Designing a minibinder for a CesT family chaperone

A histidine on a beta strand, with isoleucines, a serine and a lysine nearby, marks a site where polar and oily chemistry meet. The target is a CesT family type III secretion system chaperone from an uncultured Shewanella species, possibly a single domain of that protein.

Target sequence: MQEHFKSLIHFYFDNKNLTINNNIVTLAINDELEINIIYIEETFSIHISAYISTINDNERLSIYERLLIGNYLCSDSADGTLGICPDKKHIVYSYKINASINDFEFKDCINSVIEKSLKFKNSFSISH

Starting minibinder, 82 residues: SKEKEEIEKLIKELKDLINQIDEIKKKGKFSEEIENSLREIKEQAQISTLYLEYPNPPGMKEAAKYIIKKAKELLKIAKALQ

Modelled complex:
């Protein structure tokens, strides 16, 4: 099953030389966004997470309300979840899938996470 | 460095907790709720370990400490129910 995960990653990256470090792959998008893709063999699941932005103390309550509303009926989060890192300083978008999906479905999922993460990043008006 | 030492300590603690979860699951039957919680916290500990080993994004030390705390609390509950 780890071979299936490697196959999905190689299909997405279209690159034979990609190295997977112990079931984790990090994808950097234009120096703006970092996506982490983690395979958990025991549950046959793929976890995708994106760091969206940092939280300033003077914006904290407003951001928490927006995150909570964004999860209401999956209105902004879709099949993923908006939340914060336990450090209380970072907004994170998380998405979990069953590793049994095919190559095209995997590619669509990763691209969707990237698109939504970039939209969220712009929406929260991070840094500057 | 001090930061590398802190990360290595957290990784060791997470791996120890994963082992403790495996051991307690061998020794007892639990309700479906507790079994699901043990599975979920183990998965979170595994993910935290991978993040700390590579790529260690911002806030992962605090995230790991949070997962460790949750795992310890769940293990106390599970032990009390045996």
């Amino acid at each position: 099953m780890q071979e299936h995960f490697k196959s999905l990653i190689h299909f997405y990256f279209d690159n034979k030389n990609l190295t997977i470090n112990n079931n984790i792959v990090t994808l950097a998008i234009n120096d703006e966004l970092e996506i982490n893709i983690i395979y958990i063999e025991e549950t046959f699941s793929i976890h995708i997470s994106a760091y969206i932005s940092t939280i300033n103390d003077n914006e904290r309550l407003s951001i928490y309300e927006r995150l909570l509303i964004g999860n209401y009926l999956c209105s902004d989060s879709a099949d993923g979840t908006l939340g914060i890192c336990p450090d209380k300083k970072h907004i994170v978008y998380s998405y979990k899938i069953n590793a049994s999906i095919n190559d095209f479905e995997f590619k669509d999922c990763i691209n969707s996470v990237i698109e939504k993460s970039l939209k969220f990043k712009n929406s929260f008006s991070i840094s500057h | 460095s001090k930061e590398k030492e802190e990360i290595e300590k957290l990784i060791k603690e997470l791996k120890d907790l994963i082992n403790q979860i495996d051991e307690i699951k061998k020794k007892g039957k639990f309700s479906e709720e507790i079994e699901n919680s043990l599975r979920e916290i183990k998965e979170q500990a595994q993910i935290s370990t991978l993040y700390l080993e590579y790529p260690n994004p911002p806030g992962m030390k605090e995230a790991a400490k949070y997962i460790i705390k949750k795992a310890k609390e769940l293990l106390k509950i599970a032990k009390a129910l045996q």

All structures and outcomes here are computed predictions, and none has been checked by experiment. Every substitution is in the binder, and each mutant is made from and compared with the incumbent, the best design so far.

1. Problem: What follows from Y54F in helix 2 together with E62L in helix 3? Solution: Predicted affinity falls. Binder Y54 grazes target N21 and I24, while binder E62 rests against target D87. The mutant gives up a hydroxyl and a charge, but it cannot be placed reliably on the target, and neither loss can be singled out. The starting design remains the incumbent.

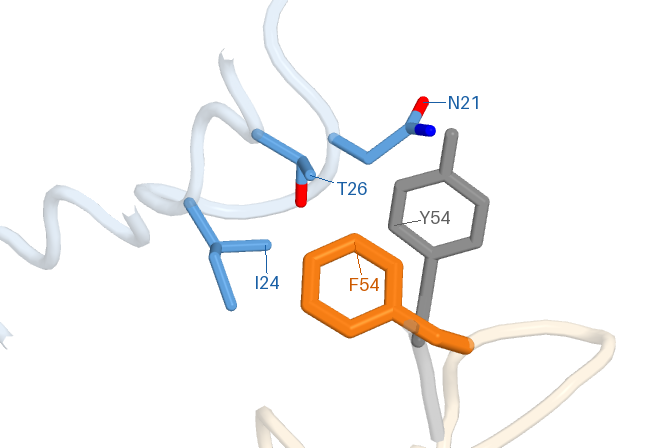
Y54F, laid onto the earlier design's pose, is shown with the old side chain in gray, the new one in orange and target N21, I24 and T26 in blue. These views use one predicted model apiece and draw its polar contacts as dashes; the text counts only contacts that most of the models share.

2. Problem: How does Q46N in helix 2 fare? Solution: It is predicted to weaken binding and is dropped. Binder Q46 only just reaches target I40 and E42. Asparagine keeps the amide but is one carbon shorter, so reach may matter, although the mutant has no dependable bound model to confirm this.

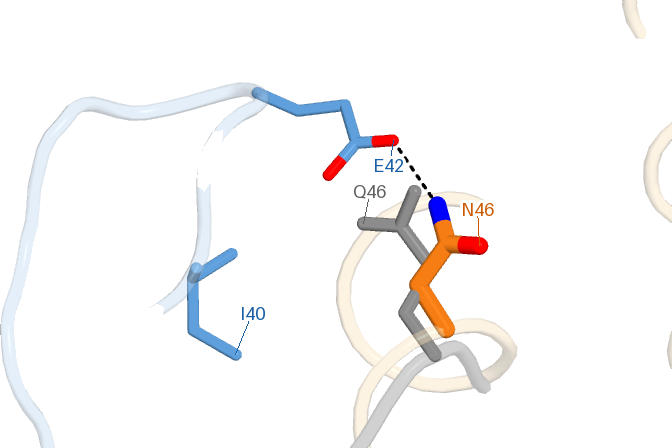
Q46N is shown beside target I40 and E42.

3. Problem: What does Y66V in helix 3 do? Solution: The mutant is a poorer predicted binder and is set aside. Binder Y66 lies against target P86, and aromatic rings often pair well with proline. The new contacts are uncertain, but a short, branched valine probably cannot cover the same surface.

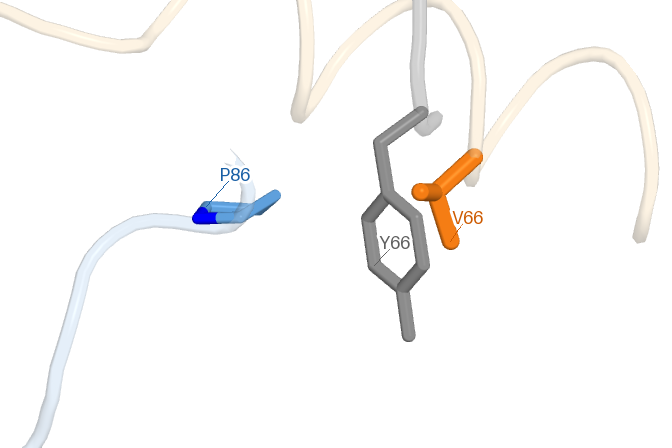
Y66V is shown with target P86.

4. Problem: What is the effect of K42I in helix 2? Solution: The modelled interface deteriorates, so lysine stays. Binder K42 lies along target E42 and forms a salt bridge with it. Isoleucine has no charge to offer that acid, a plausible explanation even though the mutant's placement is unresolved.

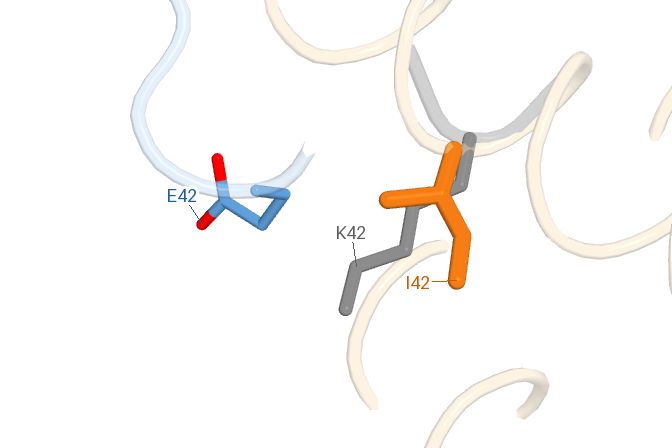
K42I is shown with target E42.

5. Problem: How do Q46Y in helix 2 and Y66I in helix 3 perform together? Solution: They are predicted to weaken binding, and neither is kept. A bulky ring replaces the glutamine that skims target I40 and E42, while the ring against target P86 becomes a branched aliphatic chain. No trustworthy complex emerges, and either substitution could be responsible.

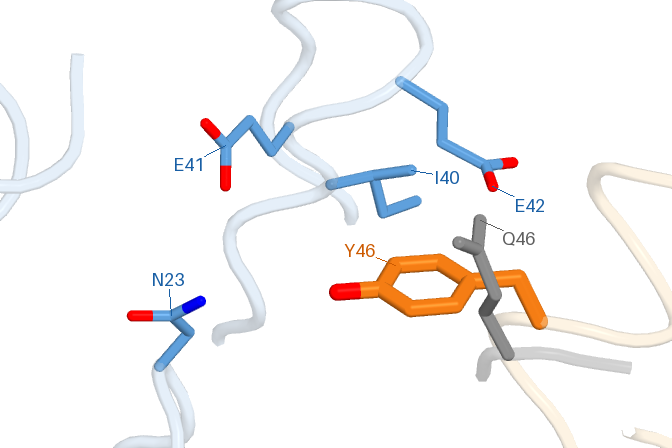
Q46Y is shown among target N23, I40, E41 and E42.

6. Problem: What happens with A63L in helix 3? Solution: Predicted affinity falls, and the incumbent stands. The methyl group of binder A63 already meets target P86, so leucine may be too large for the gap. Crowding is only an inference, since the mutant's position on the target is uncertain.

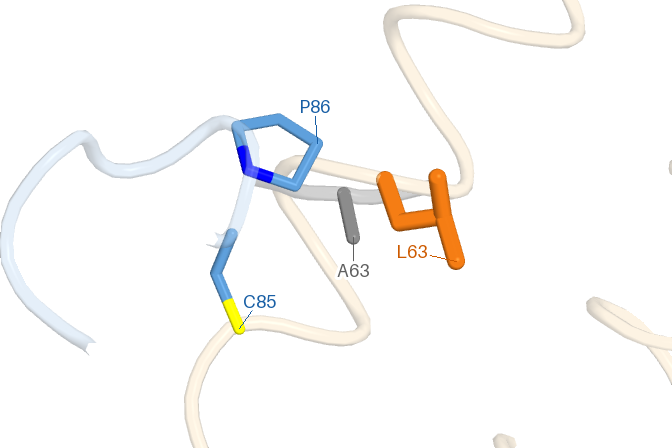
A63L is shown beside target C85 and P86.

7. Problem: What comes of E40D and Y51L, both in helix 2? Solution: Predicted affinity rises, and this mutant becomes the incumbent. Binder residue 40 has no lasting target contact in either form. Binder Y51 sits against target I24, N36 and I38 and hydrogen bonds to target S49. Leucine keeps that packing without the hydrogen bond, and binder P55 gains contact with target N36. A compact nonpolar side chain may fit these strands more comfortably, but the gain cannot be assigned to either substitution alone.

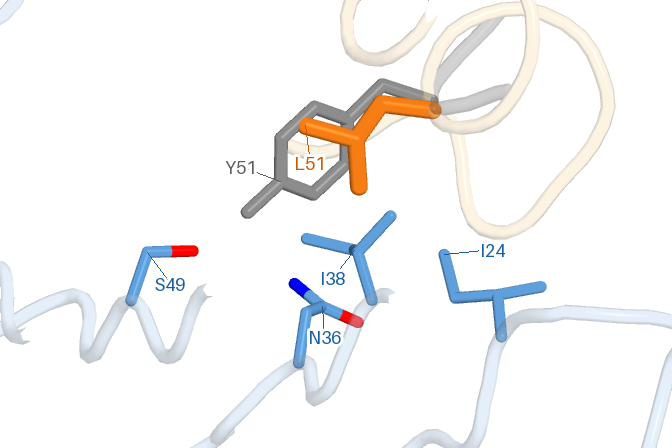
Y51L is shown with target I24, N36, I38 and S49.

8. Problem: How does the design respond to E43M in helix 2 with P58Y in the following loop? Solution: It is a far poorer predicted binder, and both are discarded. Binder E43 nestles against target I40, T43 and H47, hydrogen bonds to target T43, S45 and H47, and forms a salt bridge with target K96. Methionine cannot reproduce that polar network. However, binder P58, which touches target H90 and probably stiffens the loop, changes too, and there is no reliable bound structure to show what gives way.

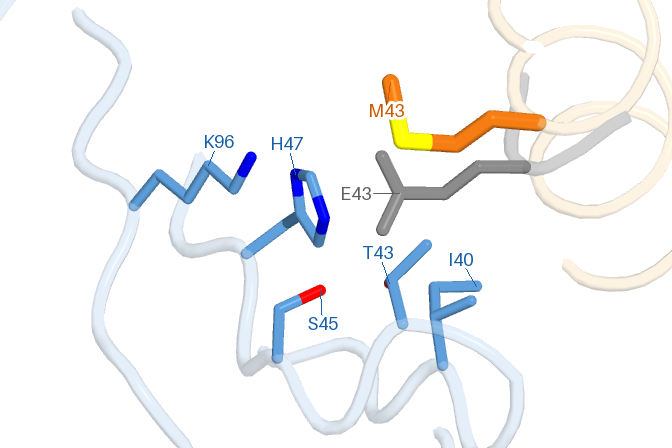
E43M is shown with target I40, T43, S45, H47 and K96.

9. Problem: What results from E43F and Y54W, both in helix 2? Solution: Predicted affinity falls sharply, leaving the incumbent in place. Phenylalanine can replace neither the hydrogen bonds of binder E43 nor its pairing with target K96. Tryptophan adds bulk where binder Y54 brushes target T19, N21, I24 and T26. The new contacts cannot be established. Both mutants lacking E43 suffer large losses, which suggests that the glutamate matters, though neither isolates it.

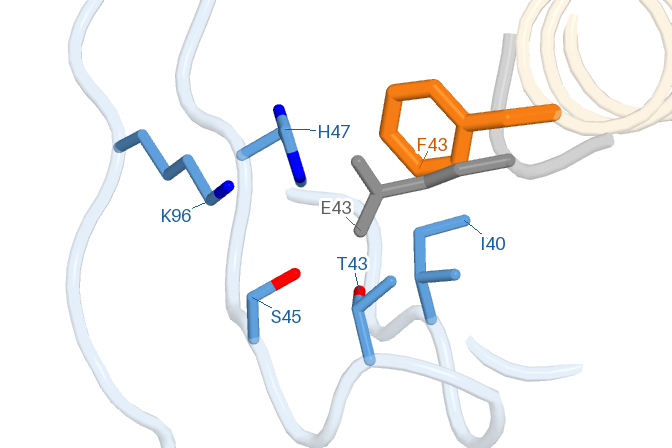
E43F is shown amid target I40, T43, S45, H47 and K96.

10. Problem: What does G59L do in the loop between helices 2 and 3? Solution: It is predicted to weaken binding, so glycine is retained. Binder G59 makes glancing contact with target C85, D87 and H90. Leucine might crowd them or disfavor a backbone turn that glycine allows, but the mutant is modelled too uncertainly to tell.

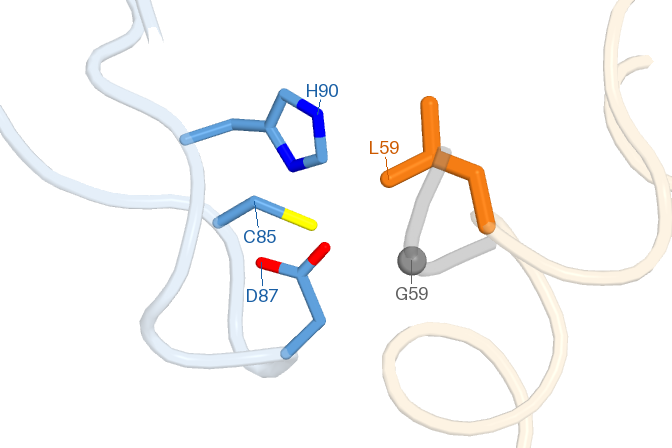
G59L is shown near target C85, D87 and H90.

11. Problem: How does K25R in helix 1 fare? Solution: The modelled interface improves, and K25R joins E40D and Y51L in the incumbent. Binder K25 has no persistent target contact, whereas R25 forms a salt bridge with target E42. Binder K42 meanwhile loses its close packing against that glutamate. Arginine's longer reach and broad charged tip probably let helix 1 engage an acid that lysine misses.

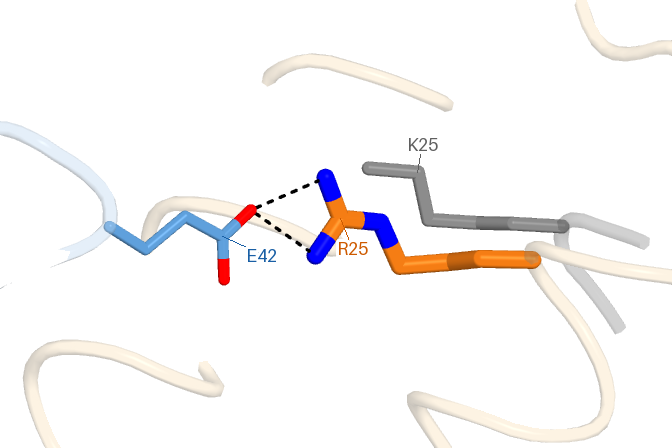
K25R is shown with target E42.

12. Problem: What is the effect of A63G in helix 3? Solution: Predicted affinity is about the same, and the substitution is not adopted. Alanine rests on target P86, while glycine only skims target C85 and P86. Binder L51 also loses contact with target I24, and binder P57 with target Y51. Taken with A63L, this suggests that staying small matters more here than the methyl group itself.

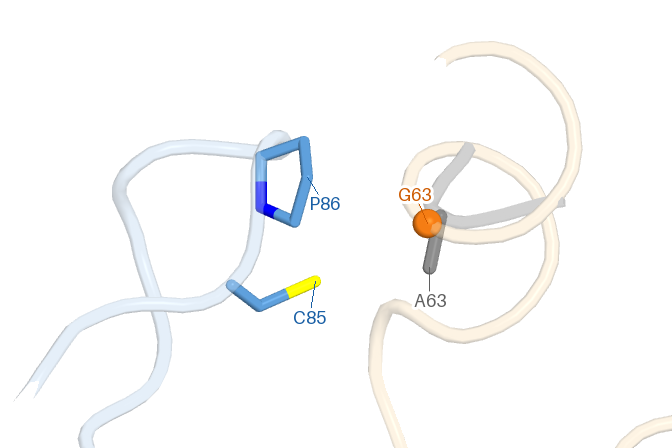
A63G is shown beside target C85 and P86.

13. Problem: What happens with Q46M in helix 2? Solution: The mutant is a poorer predicted binder and is dropped. In this incumbent, binder Q46 sits against target I40. Methionine does the same, and binder K42 regains its packing with target E42, so the contacts do not explain the decline.

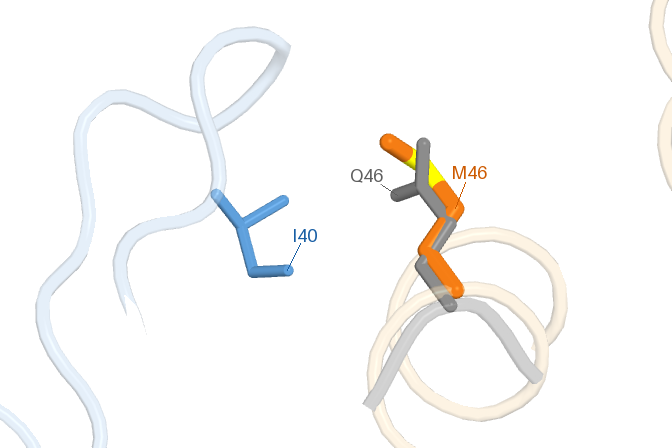
Q46M is shown with target I40.

14. Problem: How do E53S in helix 2 and P57F in the following loop perform together? Solution: Predicted binding is essentially unchanged, and the incumbent stays. Serine gives up the faint contact of binder E53 with target N22. Binder P57 meets target Y51, whereas F57 spreads across target E34, I35, N36, S49, A50 and Y51. Binder L50 and Y54 gain contact with target I24, and Y54 hydrogen bonds to target N22. In return, binder L51 loses target I24, and binder P55 loses target T26 and N36. These gains and losses may cancel.

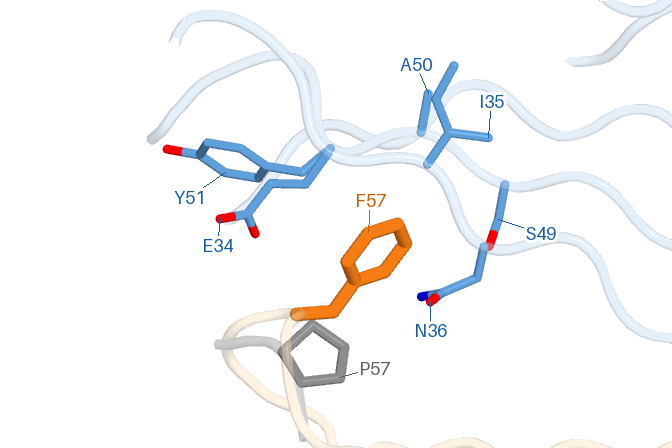
P57F is shown with target E34, I35, N36, S49, A50 and Y51.

15. Problem: What does P55A in helix 2 do? Solution: It is predicted to strengthen binding and enters the incumbent. Binder P55 presses on target T26, E34 and N36, which alanine merely brushes. Binder L51 loses target I24, but binder L50 gains it, and binder Y54 settles against target N21 and I24. Proline constrains a helical backbone, so replacing it may let neighboring side chains seat better.

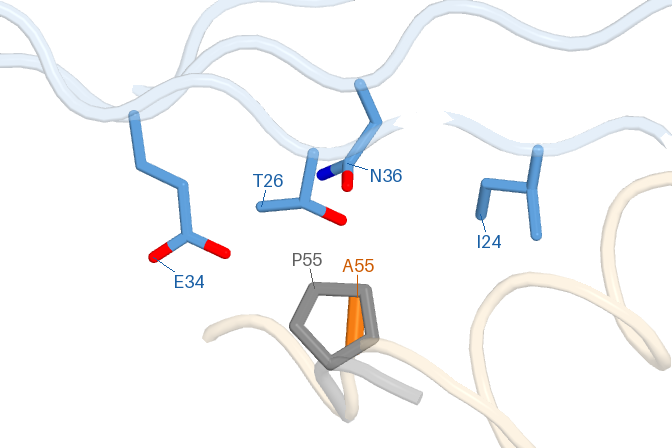
P55A is shown with target I24, T26, E34 and N36.

16. Problem: With A55 in place, how does A63G in helix 3 fare? Solution: Predicted affinity holds roughly level, and alanine is kept. Packing against target P86 gives way to light contact with target C85 and P86, consistent with a position that accepts either small residue.

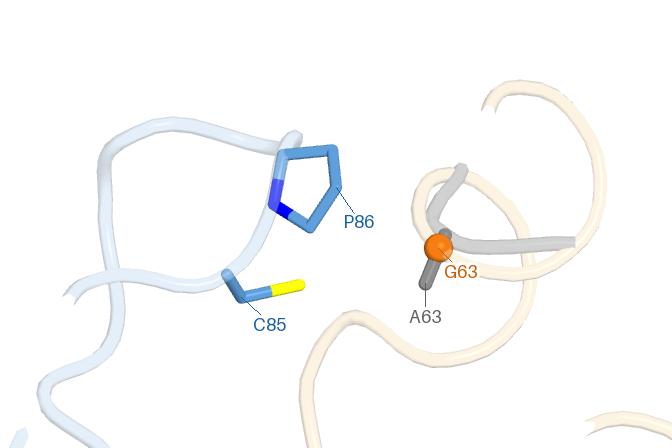
A63G is shown near target C85 and P86.

17. Problem: What comes of E62Y in helix 3? Solution: The mutant is a comparable predicted binder and does not replace the incumbent. Binder E62 lies against target D87, bringing like charges close. Tyrosine removes that pairing and contacts both target P86 and D87. The contacts leave unexplained why this brings no clear benefit.

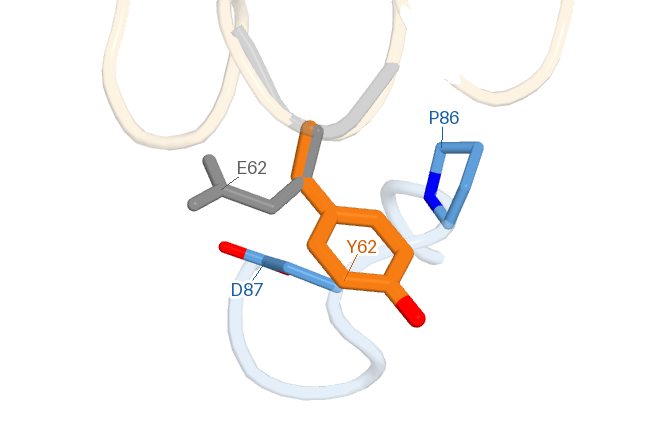
E62Y is shown with target P86 and D87.

The best design overall is mutant 15, which carries K25R, E40D, Y51L and P55A. It is a far better predicted binder than the starting design, and its interface is modelled with confidence.

Final sequence: SKEKEEIEKLIKELKDLINQIDEIRKKGKFSEEIENSLRDIKEQAQISTLLLEYANPPGMKEAAKYIIKKAKELLKIAKALQ

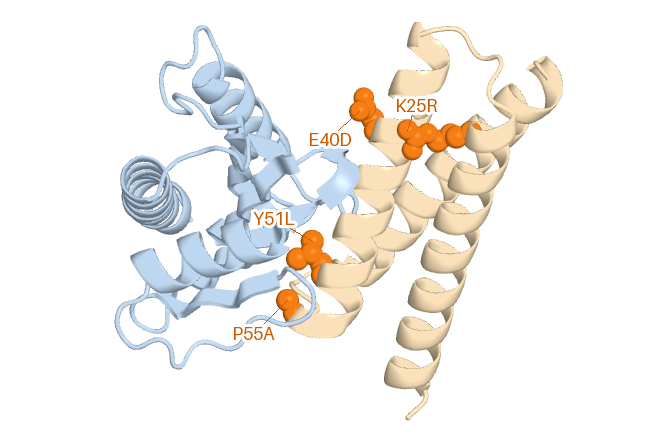
The whole final complex is shown with the target in pale blue, the binder in pale orange and the side chains that differ from the start as orange spheres.

The predictions favor a binder that lays helix 2 across the target's strands, with glutamate at binder position 43 meeting target T43, S45, H47 and K96. Beside it, aliphatic side chains at binder positions 47, 50 and 51 cover target I24, I38 and I40. Alanine is preferred to proline at binder position 55, apparently helping binder Y54 lie against target N21, N22 and I24 and hydrogen bond to N22. Target E42 is best met with positive charge, supplied by binder R25 and K42. Glutamine is the best tested choice at binder position 46, next to target I40. Around target P86 and H90, the favored design keeps proline at binder position 58, glycine at 59, a small residue at 63 and tyrosine at 66.

The predictions argue against bulk at binder positions 59 and 63, losing the charge at 42, or trading the ring at 66 for a branched side chain. Hydrophobic replacements for binder E43 also look costly, though they appear only in paired substitutions. Extra contact alone is a poor guide, since mutants with aromatic rings at binder position 57 or 62 touch more of the target there without raising predicted affinity.